How does an antibody grip a surface where acidic and basic side chains lie interspersed with exposed nonpolar ones? Burying a charge costs hydration, and a charge that suits one neighbor may repel the next. Our example is a glutaredoxin domain-containing protein from Actinomycetes, and the binder is an antibody Fv. All structures and outcomes here are computed, with no binding measurements behind them.

Target sequence: MNAPLVEVFWRPGCPFCLRLRVALALRGVRATWRNVWDDPEASVFVRTHNQGNETVPTVRIGATVLTNPSAGVVGSLLRRSPGR

Starting Fv: VH: DVQLQESGPSLVKPSQTLSLTCSVTGDSIADKPWSWIRKFPGNRLEYMGYVSYGGRTNYNPSLKSRISITRDTSKNQYYLDLNSVTTEDTATYYCANDPPAYWGQGTLVTVSA VL: DIVLTQSPATLSVTPGNSVSLSCRASQSVNHRLHWYQQKSHESPRLLIKYIKERASGIPSRFSGSGSGTDFTLSINSVETEDFGMYFCQQLYNLPLTFGGGTKLEIK

The two are predicted to dock like this:
């Protein structure tokens, strides 16, 4: 069984994105990091979920989308849905 | 260096499915988006769509439900299927990463009876 | 869809002279505008990223400028190798769209 894909939408220079990156690393959570500045699909996705604003960090796990979540919330979602 | 190469038939009859393969070397296709773009006679470029992380796709609405972009990560290849073609689908087809920076050399596909 | 209108459609220039190519977007594309060059029988080549950042290997005679909806590709001292098609592309909204192109040809 494969672990679910965790996508983190971010931009360079975002302090909340850096904090989340460090916190997820400390929890051993592997994620795909998508820079919204050079990834049009990522940019449109984030803007659609945030009332037109390119608000980062935004995390997608399956159908679940979280805006500016803590690493703890991300970890809890992964434990609730082990394997896919 | 990343290299992309299109392959497939150069002639397709109207109403048939146009099927192309993009072979990628120098990078894995598994964890980033890859696109198809076509250039019509008269030099108009049209972005057709991409396949991305986890096999997710996004298609140009102008192609409606006629388009399918799929991949085989074990072969490091991704594919274009365009159903129900007409002569207006005659174009040079390019594969590219997304956003496009590395392009294949292109393959001319003619749709003719 | 975001429409990109390029002008002029054809631009004739004597090598050594400088030119500017225009791209106008139907709505703001928030810095997500690229420029491509395509010579005869070749694939498109990325020239400029994000309005003004030259791609790797692109000569300094190419430069980009603009903001919002109005963008310019400038070529200082055109060389014979520069003739061909030039396209702008927006990367802000899906589907990604290209301009209709400007043909740069020898005068």

Numbering is sequential along each chain. Binder residues are marked HC (heavy chain) or LC (light chain); unmarked residues belong to the target. The site spans helical residues (Pro40, Glu41, Ser43, Val44, Arg47), strands (Glu7, Thr32, Arg34, Arg60) and loops (Val36 through Asp39, Glu54). Each candidate is built on and compared with the template, the best design so far.

We begin with HC Y53E + LC R32L. HC Tyr53, in CDR-H2, rests against Thr32 and Arg34. LC Arg32, in CDR-L1, hydrogen-bonds to Ser43 and pairs with Glu54, close to the like-charged Arg47. Should these changes be adopted, the target is predicted to be held far more weakly. No reliable pose emerges, and we cannot divide the blame between the lost ring and the lost charge.

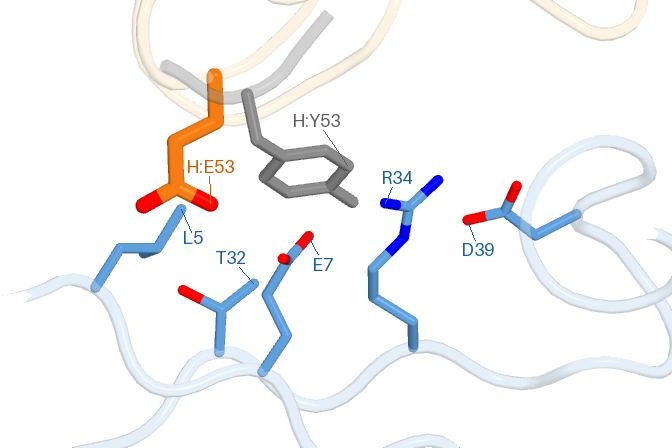
HC Y53E, overlaid on the template's pose near Thr32 and Arg34, with the old side chain gray, the new one orange and target residues blue. Each close-up shows one of several predicted models, with close polar atoms joined by dashes; some don't hold up in repeat predictions, and the text doesn't count them.

Next comes LC Y50M + Y92E. LC Tyr50, in CDR-L2, lies against Trp37 and Asp38 and hydrogen-bonds to the Trp37 backbone. LC Tyr92, in CDR-L3, meets Arg47 through packing and a backbone hydrogen bond. Incorporating both leaves predicted affinity about the same. The methionine only grazes Trp37, while the glutamate keeps the backbone bond and trades packing for a salt bridge to Arg47.

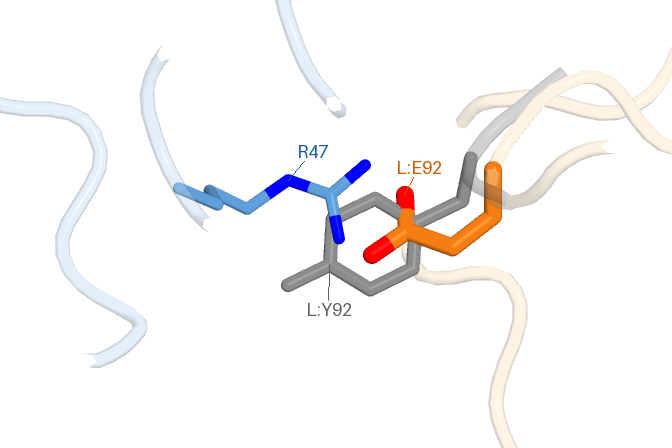
LC Y92E beside Arg47.

Now take LC Y50M alone, again replacing the tyrosine on Trp37 and Asp38. Think of it as a predicted upgrade to binding, and as our new template. Methionine contacts little, but LC Arg32 gains a hydrogen bond to the Val36 backbone, so the flexible side chain may let its neighbor settle. By comparison, LC Y92E appears to have canceled this benefit despite its salt bridge.

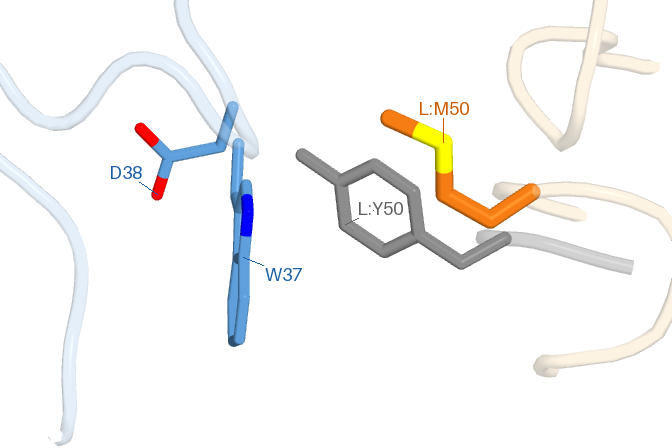
LC Y50M beside Trp37 and Asp38.

HC D98I + LC H31F replaces residues in CDR-H3 and CDR-L1 that make no steady target contact. Benchmarked against the template, this candidate ranks higher for predicted binding and takes its place. HC Ile98 packs against Pro40 and LC Phe31 against Trp37, where LC Met50 now rests too. Covering these nonpolar rings probably helps, though neither change can be credited separately.

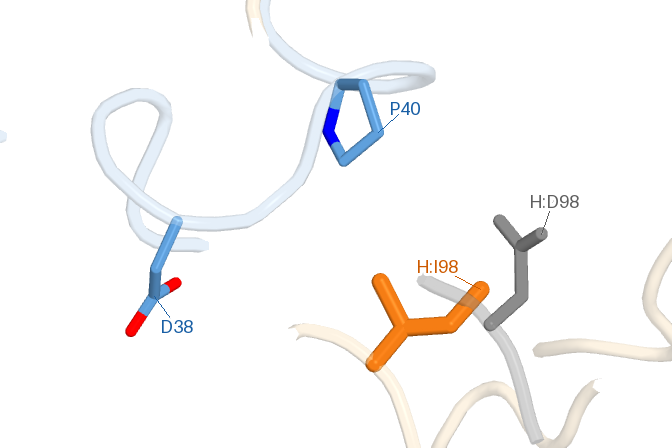
HC D98I beside Asp38 and Pro40.

HC P33I alters a CDR-H1 proline with no lasting target contact. Should it be adopted, the target is expected to be held more tightly, so it joins the template. Isoleucine merely brushes Arg34, Asp39 and Glu41, which explains little. The benefit may be indirect: HC Arg56 gains a salt bridge to Glu41, and LC Leu94 reaches Val44.

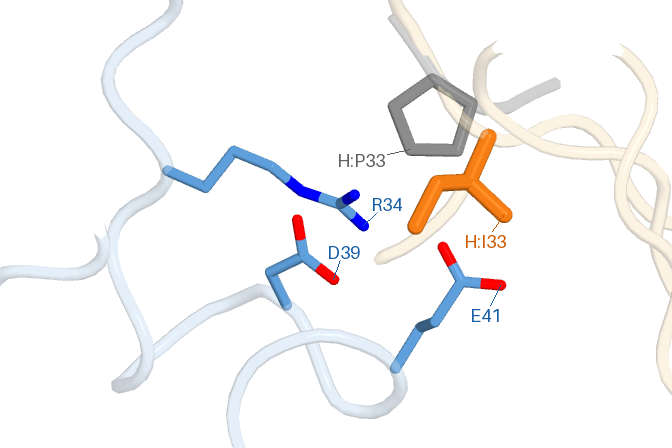
HC P33I beside Arg34, Asp39 and Glu41.

HC Y50A shortens a CDR-H2 tyrosine that both packs against Glu41 and hydrogen-bonds to it. Incorporating it sharply reduces predicted affinity. Alanine makes no steady contact and the pose changes, suggesting that the tyrosine helps position the antibody.

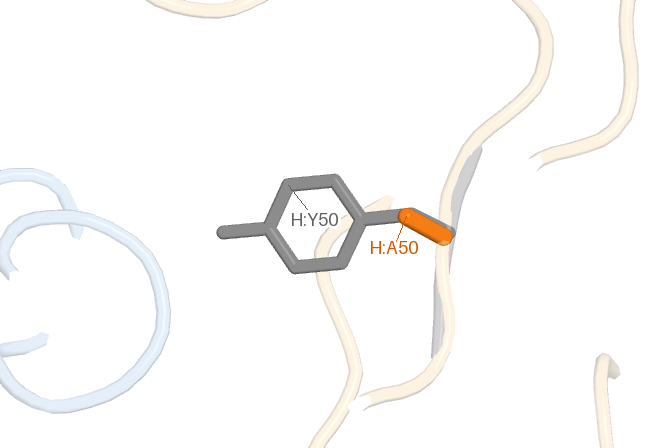
HC Y50A, with the template overlaid on the candidate's pose.

Consider HC P99H + LC N93E. The CDR-H3 proline lies against Asp38, and the CDR-L3 asparagine hydrogen-bonds to Arg47. Think of this pair as a predicted downgrade. Histidine hydrogen-bonds to Asp38 and glutamate forms a salt bridge with Arg47, but LC Arg32 and LC Met50 lose their packing on Trp37, and HC Arg56 releases Glu41. The new polar contacts apparently cost more than they return.

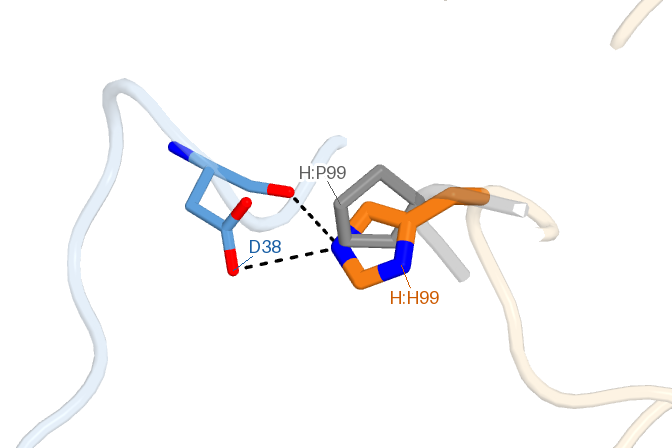
HC P99H beside Asp38.

HC I98G removes the side chain covering Pro40. Benchmarked against the template, it ranks far lower for predicted binding. Glycine makes no steady contact, and hold on Glu41 and Val44 also loosens. Lost nonpolar packing is a likely cause, perhaps compounded by a floppier loop.

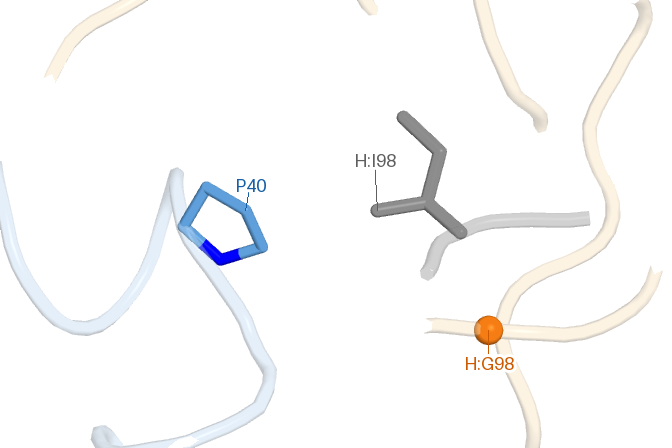
HC I98G beside Pro40.

HC Y53G removes the ring lying on Thr32 and Arg34. Should it be adopted, the modeled hold on the target weakens. Glycine offers no replacement contact, and HC Ile98 leaves Pro40, so the ring may steady more than its immediate surroundings.

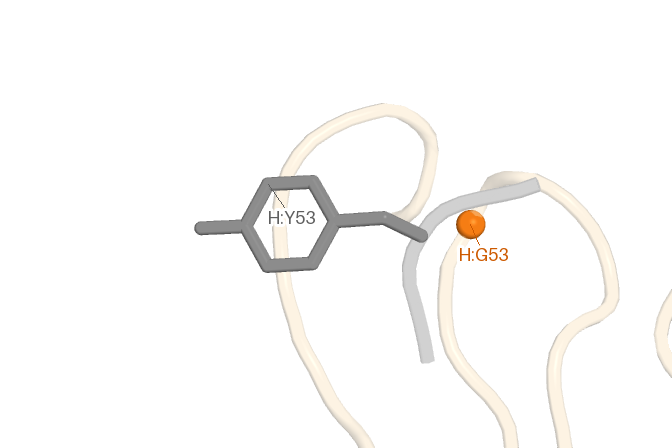
HC Y53G, with the template overlaid on the candidate's pose.

HC Y50K + R56V changes two CDR-H2 partners of Glu41. The arginine also pairs with Glu7, near the positive Arg34 and Arg60. Incorporating both reduces predicted affinity. Lysine forms a salt bridge with Glu41, but valine scarcely reaches it. One new ion pair seemingly cannot replace two plus an aromatic contact.

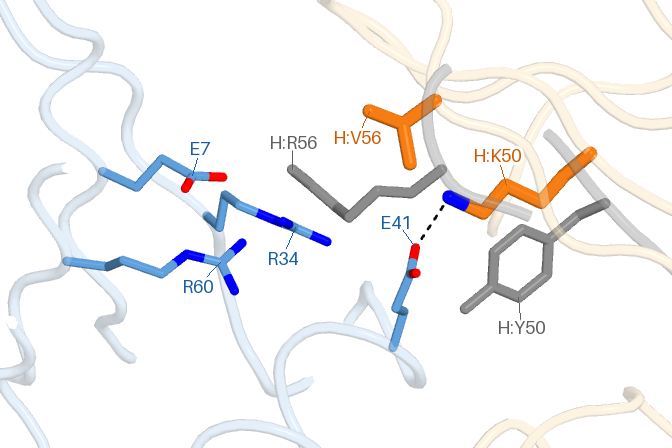
HC Y50K + R56V among Glu7, Arg34, Glu41 and Arg60.

LC R32E reverses the charge of an arginine that now bonds to the Val36 backbone, packs against Trp37 and pairs with Glu54. Think of it as a large predicted downgrade. There is no dependable pose to inspect, but a carboxylate would plausibly repel Glu54 and cannot donate the hydrogen bond.

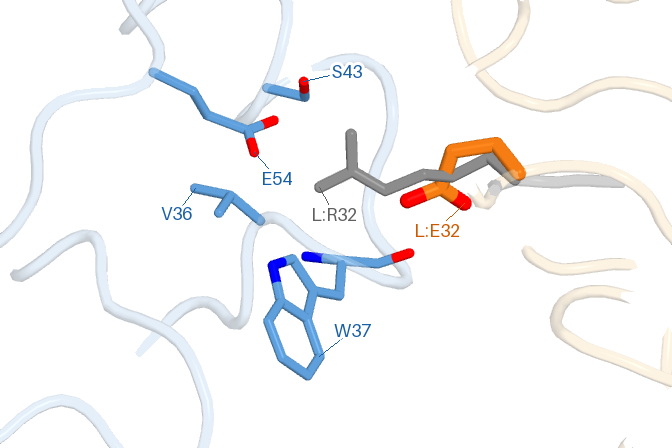
LC R32E, overlaid on the template's pose near Val36, Trp37, Ser43 and Glu54.

HC Y53W enlarges the ring on Thr32 and Arg34. Benchmarked against the template, it ranks lower for predicted binding. Tryptophan keeps both contacts and adds Leu5, yet LC Arg32 loses Val36 and LC Leu94 loses Val44. The extra bulk may shift the whole antibody.

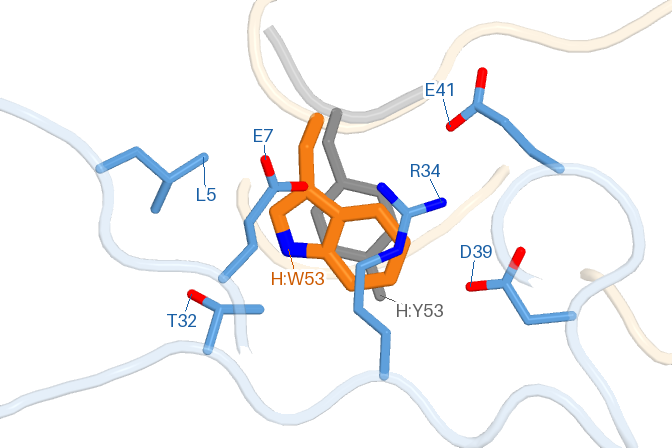
HC Y53W near Leu5, Thr32 and Arg34.

HC S52H + I98R replaces a CDR-H2 serine hydrogen-bonded to Glu41 and the isoleucine on Pro40. Should the pair be adopted, the target is predicted to be held far more weakly. Arginine still lies against Pro40, but histidine barely reaches Glu41, and HC Arg56 loses its bridge there. Crowding near Glu41 or a charge on a nonpolar patch could be responsible.

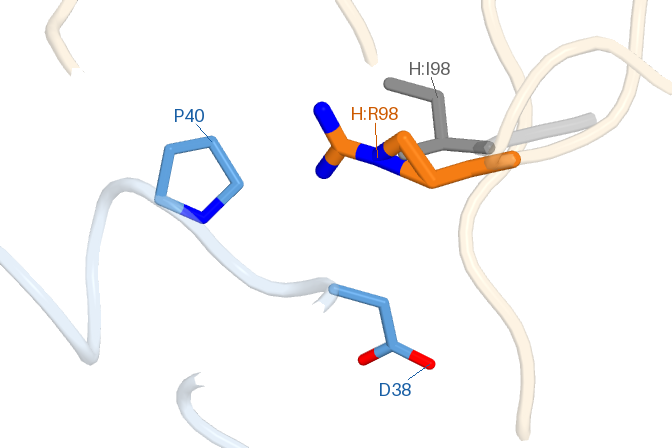
HC I98R near Asp38 and Pro40, with the template overlaid on the candidate's pose.

HC R56T changes only the arginine bridging Glu7 and Glu41. Incorporating it lowers predicted affinity. Threonine just grazes Glu41, so the two salt bridges appear to be worth any repulsion from Arg34 and Arg60.

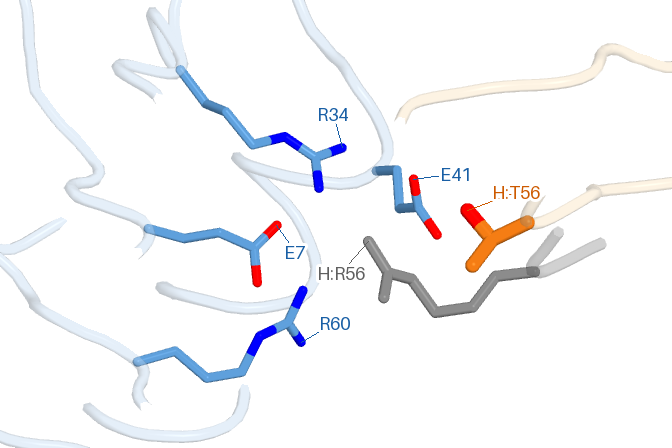
HC R56T among Glu7, Arg34, Glu41 and Arg60.

HC S52N + R56L replaces that same arginine and the serine bonded to Glu41. Think of it as a downgrade to predicted binding. Asparagine brushes Arg34 and Glu41, and leucine finds no steady partner. HC Tyr53 gains hydrogen bonds to Arg34 and Asp39, apparently too little to make up for the lost bonds to the glutamates.

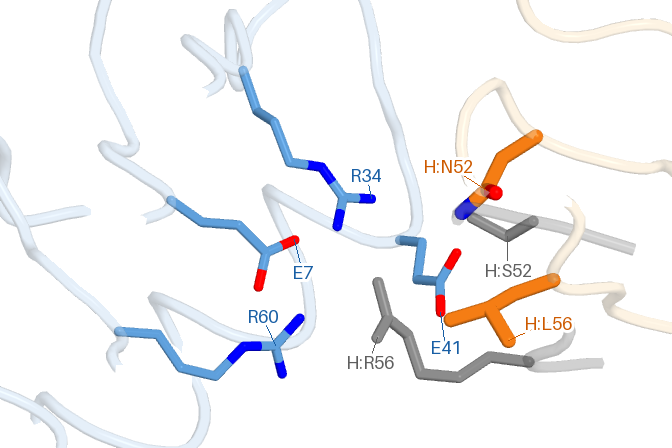
HC S52N + R56L among Glu7, Arg34, Glu41 and Arg60.

LC F31N + R32K changes two neighbors on Trp37, the arginine also engaging Val36 and Glu54. Benchmarked against the template, this candidate ranks far lower for predicted binding. Lysine keeps Trp37 and Glu54 but bonds to Ser43 instead of Val36, while asparagine hardly contacts Trp37. Preserving the charge is not enough here, although either change could cause the loss.

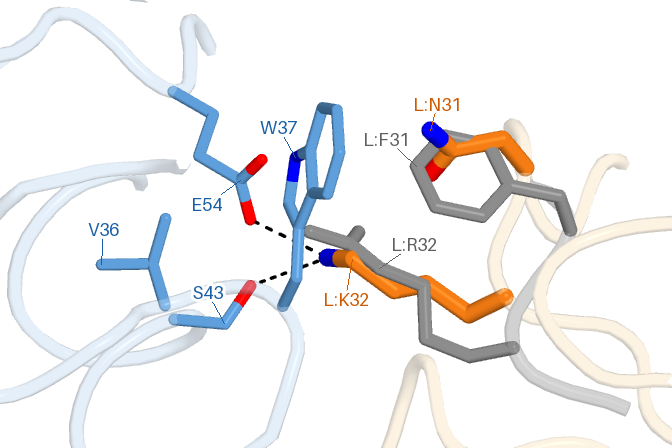
LC F31N + R32K near Val36, Trp37, Ser43 and Glu54.

LC R32Q puts a neutral amide in place of the arginine on Val36, Trp37 and Glu54. Should it be adopted, the target is expected to be held far more weakly. No trustworthy pose is found. Since glutamine adds no negative charge, losing arginine's own charge and reach seems damaging enough.

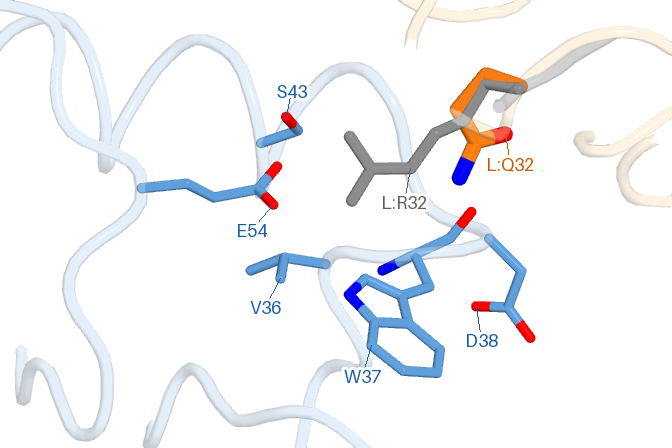
LC R32Q, overlaid on the template's pose near Val36, Trp37 and Glu54.

LC Y92K replaces the tyrosine lying against Arg47. Incorporating it reduces predicted affinity. The backbone hydrogen bond survives, but the packing goes, as it does with glutamate. Arg47 seems to prefer an aromatic neighbor to either charge, and lysine may also repel it.

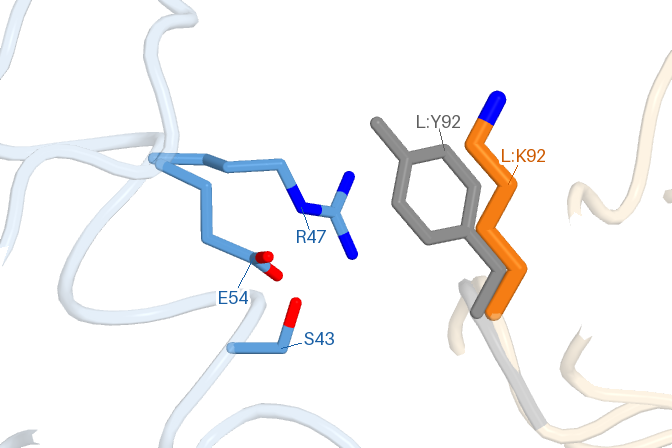
LC Y92K near Ser43, Arg47 and Glu54.

The best design therefore carries HC P33I + D98I and LC H31F + Y50M. Its predicted binding is far better than the starting design's, and its modeled interface is moderately confident.

Final Fv: VH: DVQLQESGPSLVKPSQTLSLTCSVTGDSIADKIWSWIRKFPGNRLEYMGYVSYGGRTNYNPSLKSRISITRDTSKNQYYLDLNSVTTEDTATYYCANIPPAYWGQGTLVTVSA VL: DIVLTQSPATLSVTPGNSVSLSCRASQSVNFRLHWYQQKSHESPRLLIKMIKERASGIPSRFSGSGSGTDFTLSINSVETEDFGMYFCQQLYNLPLTFGGGTKLEIK

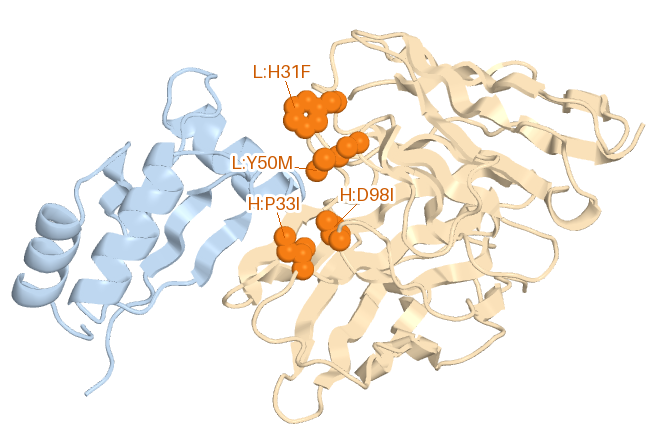
The final complex, with the target pale blue, the binder pale orange and the changed side chains as orange spheres.

What does this target want? The predictions favor nonpolar cover for its exposed rings: HC Ile98, LC Leu91 and LC Leu96 on Pro40, and LC Phe31 and LC Met50 on Trp37. They favor arginine at LC 32, reaching Glu54 and the Val36 backbone, and at HC 56, bridging Glu7 and Glu41. Glu41 is also served by hydrogen bonds from HC Tyr50 and the small HC Ser52, with isoleucine preferred to proline nearby at HC 33. Tyrosines at HC 53 and LC 92 suit the target's Arg34 and Arg47.

The predictions argue against replacing either binder arginine, stripping the side chains at HC 50, 53 or 98, or enlarging HC 53. They also discourage giving up existing packing for a new salt bridge, since no candidate making that trade improves on its template.